Client: My target is a RelE family toxin from a Corynebacterium type II toxin-antitoxin system.

Target sequence: MKFTKQATKELRKIRQGNPDIFRKIRESIKDLAENPFPNGYKKLKGEDDAYRIRVGSYRVLYTVKDAELLIEVFRVGPRGDVYKHITQ

Starting nanobody: QVQLQESGGGLVQAGGSLRLSCAASGRTSEINTMGWFRQAPGKEREFVTAISRSGRGINYADSVKGRFTISRDNAKNTAYLQMNSLKPEDTAVYYCAGVKGFTRREADKYAYWGQGTQVTVSS

Computed backbone of the complex, before any changes:
């Protein structure tokens, strides 16, 4: 499991501003390492092998590399913020 | 060079149970995920469930959640599907599938396939 610099910054901001939702997001990300395609996941349009899950009003955006068994979280935040530069 | 063989299919009355097995042979060290798909007459093949080698990555289709349980025995290179509370709509050919990657729901992501076993649930 890897995190981009942006996702790391976003997680720290969420932890400072809402520790309860941060704990839920952290647990959901931990579960992704075991299963990147849980119920309620969605494939993102225009992104090769990129996906999102929902945690309350927040979204976790990640890529999956099957050959390497690697997952990279690249965005975490409220729905309106994470989709500004991504085609749905 | 990977072969998958299903067993345990048959005829059962509604409300009954069956247990399917899928034995993998050949170069099985590269299979991370084993799963089950099914195909009813006139329908497309659909995802049922899949399990990772660790046993912690498990997915179920909504239609079987709570009734079916997947497990695996890595020493025997075998996956099991326990099917409880069977319904007539569960009638299908059940296919075992395998892949190196994560537990995927899309059939085209799986590299290895068994020949299928018939499950028939009578009302």

Where is the site?

Consultant: It spans target residues A33 to Y41, D49, Y51 and much of V64 to I71. Numbering runs sequentially along each chain, without an antibody scheme. All structures and binding changes here are computed, not measured. Each step alters the baseline, the best nanobody so far.

Client: The nanobody's G57, in CDR2, grazes target E34 and N35. Does G57H hold on more tightly?

Consultant: Seemingly not; its predicted grip loosens sharply. No reliable binding arrangement emerges, perhaps because a ring cannot fit where glycine sits.

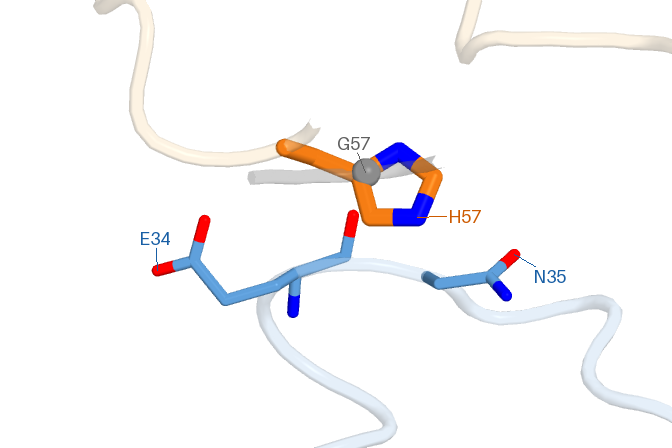
G57H near target E34 and N35, with the old side chain gray, the new orange and target residues blue. These views use one predicted model apiece and draw its polar contacts as dashes; the text goes by what most predictions agree on, which may be fewer bonds.

Client: N32 in CDR1 rests against target L69, while K109 in CDR3 has no lasting contact. Would N32H/K109R lose grip?

Consultant: No, its grip is predicted to tighten, making it the baseline. H32 still meets L69, and R109 forms a salt bridge with target D66. Arginine's broad charged tip may suit that acid, but neither substitution can be credited alone.

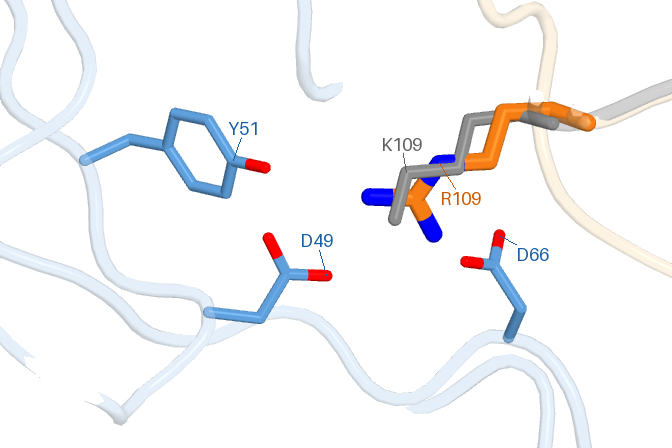
K109R with target D49, Y51 and D66.

Client: E30 in CDR1 makes no consistent target contact. Is E30S an upgrade or a downgrade?

Consultant: Neither; a predicted sideways move. Serine also stays clear of the target, so this charge probably matters little. The baseline keeps E30.

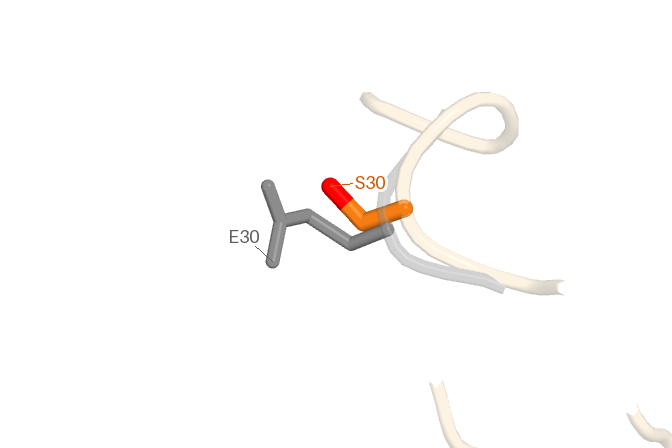
E30S, with no target residue close enough to draw.

Client: In CDR2, S54 hydrogen-bonds to target E34, and G57 brushes E34 and N35. Does S54H/G57Y retain less affinity?

Consultant: Yes, far less is predicted, and its placement becomes uncertain. Both rings could crowd the target, although a ring at 57 already suffices for a large loss.

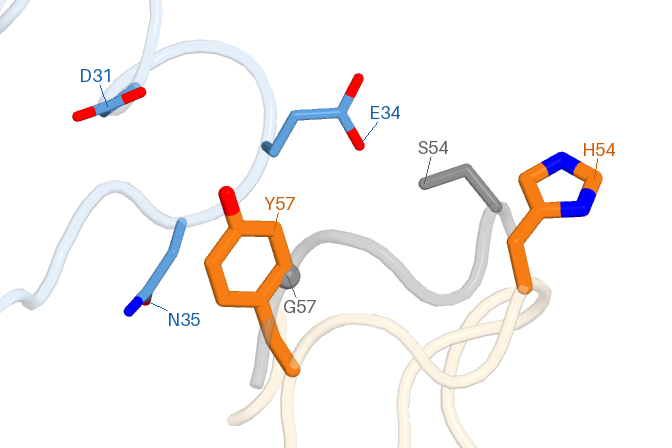
S54H/G57Y with target D31, E34 and N35.

Client: F102 in CDR3 nestles against target P36, V64, D66 and L69 to I71, with a backbone hydrogen bond to D66. G57 skims E34 and N35. Does G57R/F102R do anything to binding?

Consultant: Yes, it greatly weakens predicted binding, leaving no convincing fit. A charge probably suits F102's greasy patch poorly, but R57 could also be responsible.

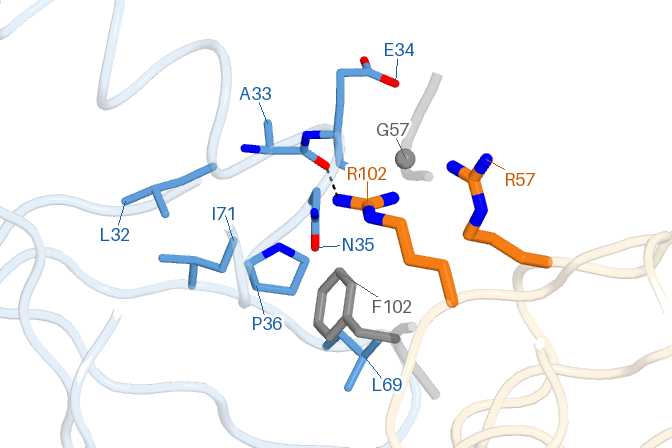
G57R/F102R with target A33 to P36, L69 and I71.

Client: V99 in CDR3 has no steady partner on the target. Would swapping the baseline for V99T improve our hit?

Consultant: Yes, a predicted improvement, so T99 joins H32 and R109 in the baseline. It makes no steady contact either, but the nanobody's N59 gains a hydrogen bond to the backbone of target F37. Threonine, similar in shape but polar, may subtly reposition the loops.

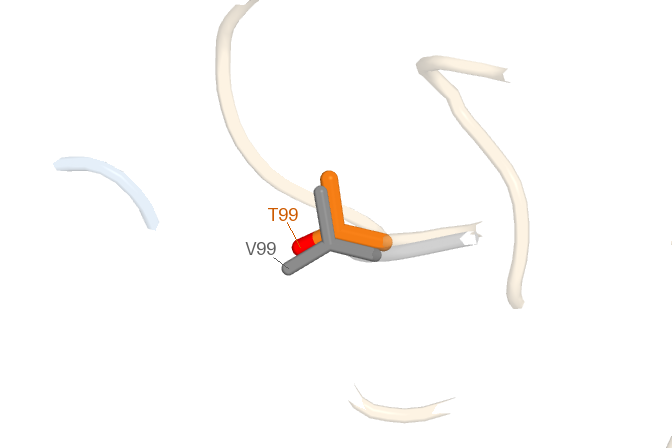
V99T, with no target residue within drawing range.

Client: G101 in CDR3 grazes target D66 and L69, and F102 fills its patch, now including F37. Does G101L/F102M hold on more tightly?

Consultant: Seemingly not; the modelled grip is far looser, with no dependable docking. Leucine may crowd the loop, or flexible methionine may replace a flat ring poorly.

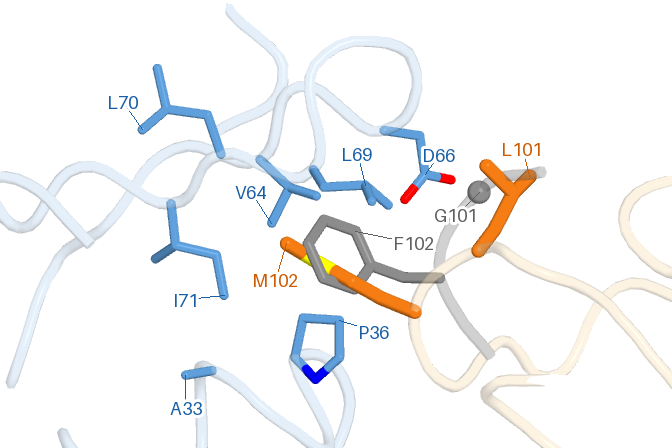
G101L/F102M with target P36, V64, D66, L69 and I71.

Client: With only G101 changed, beside target D66 and L69, would G101P lose grip?

Consultant: Yes, its predicted grip loosens greatly, and it finds no clear position. Like leucine, proline adds bulk and restricts the backbone, so the loop may need glycine's smallness or freedom.

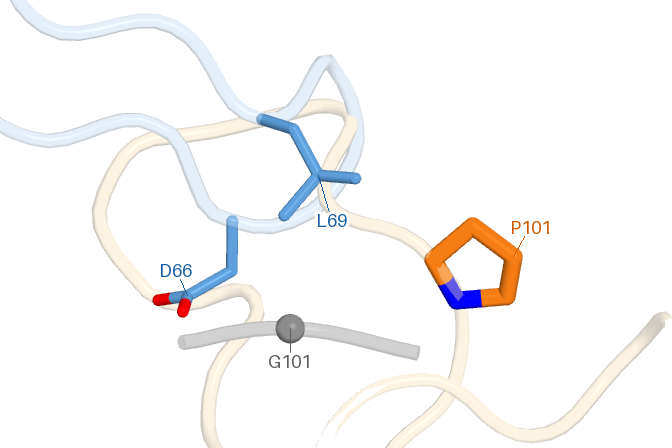
G101P laid onto the earlier design's pose, near target D66 and L69.

Client: S52 in CDR2 lightly touches target E34, and T103 in CDR3 hydrogen-bonds to N35. Is S52Y/T103V an upgrade or a downgrade?

Consultant: A large predicted downgrade, without a trustworthy complex. Valine lacks threonine's bonding hydroxyl and tyrosine needs more room than serine; either could explain it.

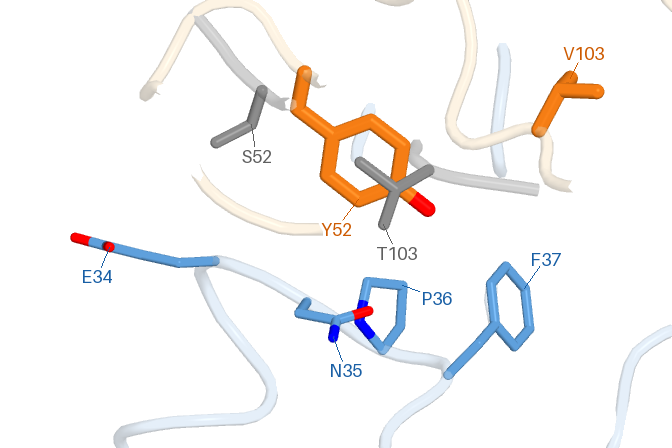
S52Y/T103V with target E34, N35, P36 and F37.

Client: H32 leans on target L69, and R109 now pairs with both D49 and D66. Does H32D/R109H retain less affinity?

Consultant: Yes, much less, by prediction. D32 leaves L69, H109 only brushes D66, and F102 loses target L70. Shorter, mostly neutral histidine probably cannot replace the salt bridges, while aspartate suits a hydrophobic neighbor poorly.

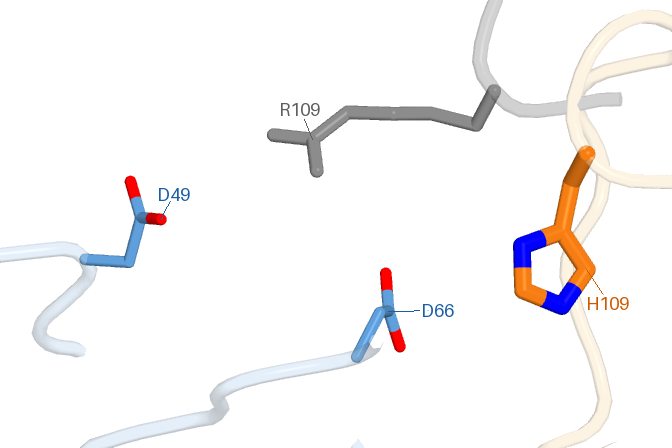
R109H with target D49 and D66.

Client: G57 skims target E34 and N35, while K100 in CDR3 skims D66 and L69. Does G57D/K100M do anything to binding?

Consultant: Yes, computed binding weakens drastically, and no credible arrangement remains. A side chain at 57 may again be the trouble, though losing a positive charge near D66 could contribute.

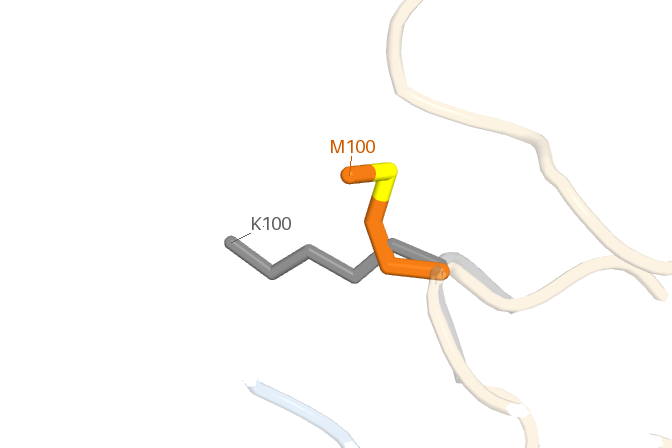
K100M laid onto the earlier design's pose, with no target residue close enough to draw.

Client: R105 in CDR3 hydrogen-bonds to target N39 and the F37 backbone. Would swapping in R105I improve our hit?

Consultant: No, a predicted setback. Isoleucine merely grazes target Y41, and N59 loses its bond to F37. This target loop seems to want hydrogen-bond donors, which isoleucine's side chain lacks.

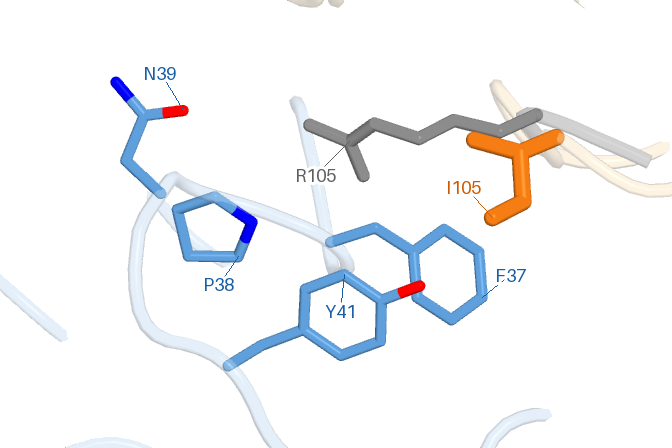
R105I with target F37, P38, N39 and Y41.

Client: N59 in CDR2 bonds to target N35 and the F37 backbone, and R105 to F37 and N39. Does N59P/R105P hold on more tightly?

Consultant: Seemingly not; its predicted grip is far looser. P59 hardly reaches N35, P105 has no lasting contact, and the nanobody's I58 loses its backbone bond to N35. Prolines cannot donate hydrogen bonds and may also distort the backbone.

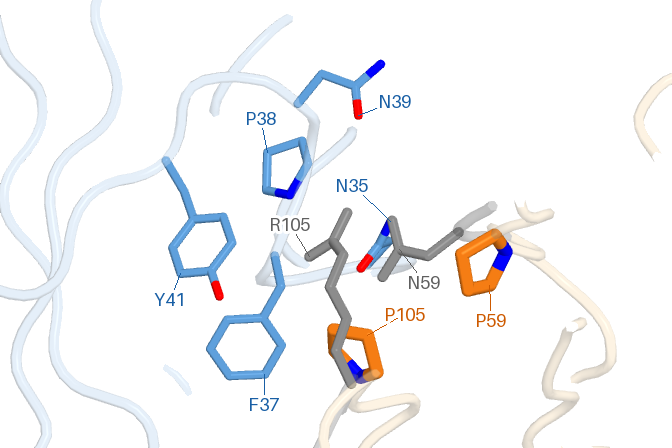
N59P/R105P with target N35, F37, N39 and Y41.

Client: R104 in CDR3 lies against target F37, forms salt bridges with D49 and D66, and hydrogen-bonds to Y51. Would R104K lose grip?

Consultant: Yes, severely in the prediction, with no well-defined binding mode. Charge alone seems insufficient: arginine's flat tip can bond in several directions, which lysine cannot match.

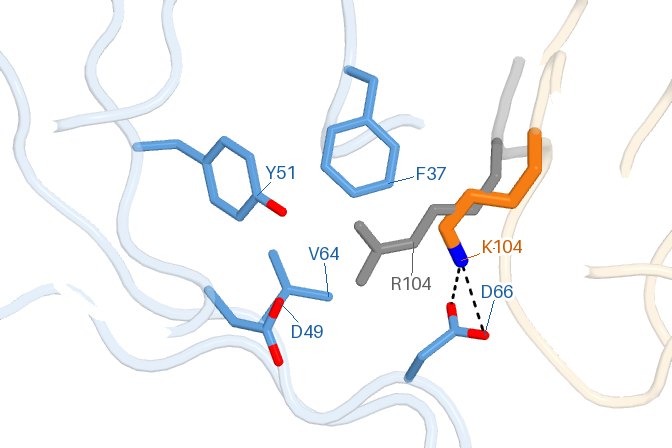
R104K with target F37, D49, Y51 and D66.

Client: F102 sits among target P36, F37, V64, D66 and L69 to I71. Is F102I an upgrade or a downgrade?

Consultant: A steep predicted downgrade, leaving the pose in doubt. Isoleucine is hydrophobic too, so the ring's size and shape probably matter.

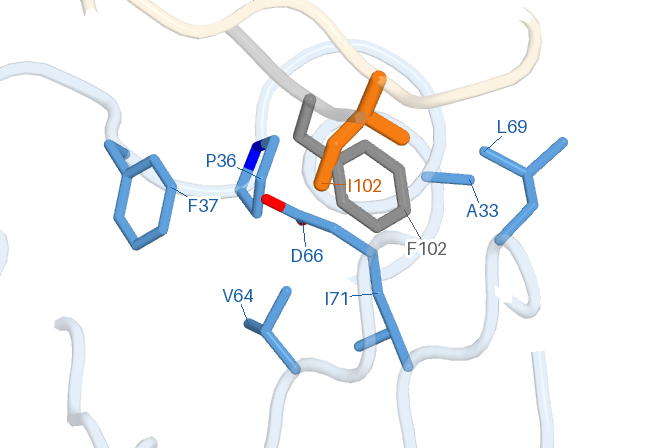
F102I with target P36, F37, V64, L69 and I71.

Client: H32 contacts target L69, and T99 has no steady partner. Does H32Y/T99L retain less affinity?

Consultant: Yes, far less is expected, and no reliable fit appears. Both residues grow, possibly disturbing the loops, but the contacts do not reveal which matters.

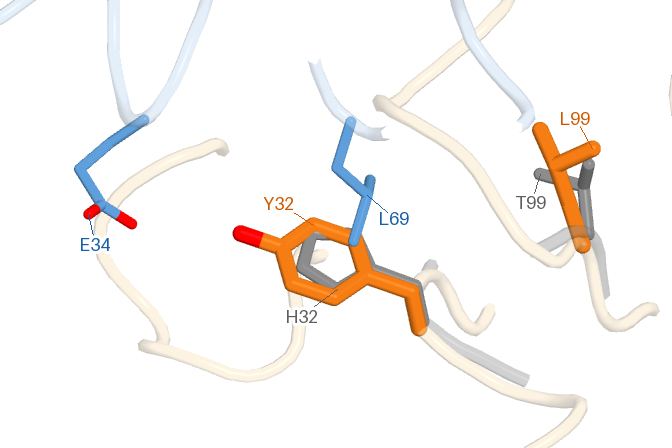
H32Y/T99L with target E34 and L69.

Client: Returning to G57, at the edge of target E34 and N35, does G57L do anything to binding?

Consultant: Yes, it weakens predicted binding greatly, and the placement is unresolved. Aromatic, charged and aliphatic replacements all accompany large losses, suggesting a need for glycine's size or backbone flexibility.

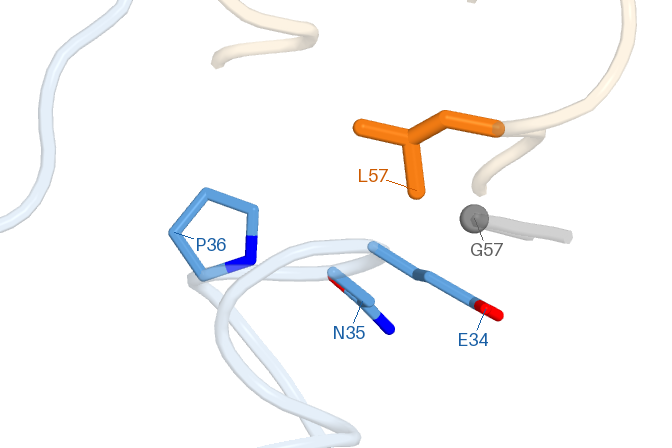
G57L with target E34, N35 and P36.

Client: K100 brushes target D66 and L69, and F102 occupies the hydrophobic patch. Would swapping in K100D/F102V improve our hit?

Consultant: No, a major predicted setback, with no convincing complex. Valine probably underfills the patch, and aspartate may repel D66; their effects cannot be separated.

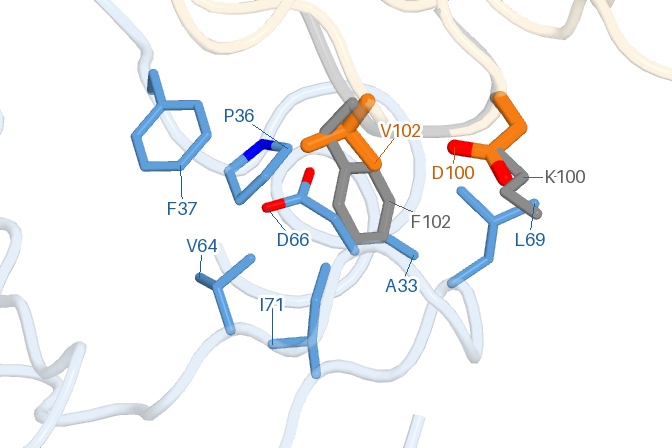
K100D/F102V laid onto the earlier design's pose, with target P36, V64, D66, L69 and I71.

Client: Which design is best overall?

Consultant: N32H/V99T/K109R. It is predicted to bind far better than the start, with moderate confidence in its interface.

Its sequence: QVQLQESGGGLVQAGGSLRLSCAASGRTSEIHTMGWFRQAPGKEREFVTAISRSGRGINYADSVKGRFTISRDNAKNTAYLQMNSLKPEDTAVYYCAGTKGFTRREADRYAYWGQGTQVTVSS

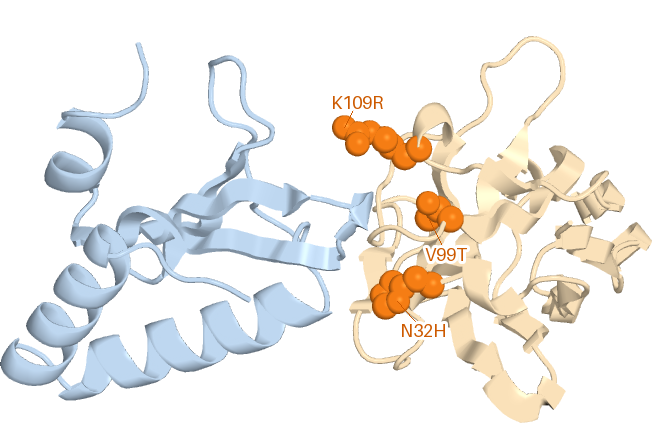
The final complex, with the target pale blue, the nanobody pale orange and side chains differing from the start as orange spheres.

Client: What does this target want from a binder?

Consultant: The predictions favor an aromatic ring, F102, in the target's hydrophobic patch around P36, V64, L69 and I71, and arginines at 104 and 109 facing target D49 and D66. They favor hydrogen bonds along the target's E34 to N39 stretch, supplied by the nanobody's S54, N59, T103, R105 and I58 backbone, with R56 resting against E34. Threonine at 99 seems to help indirectly, while H32 beside target L69 is favored only in combination with R109.

They disfavor replacing the nanobody's glycines at 57 and 101, trading the ring at 102 for a smaller branched side chain, putting lysine at 104, or removing the hydrogen-bond donors that face the target's loop.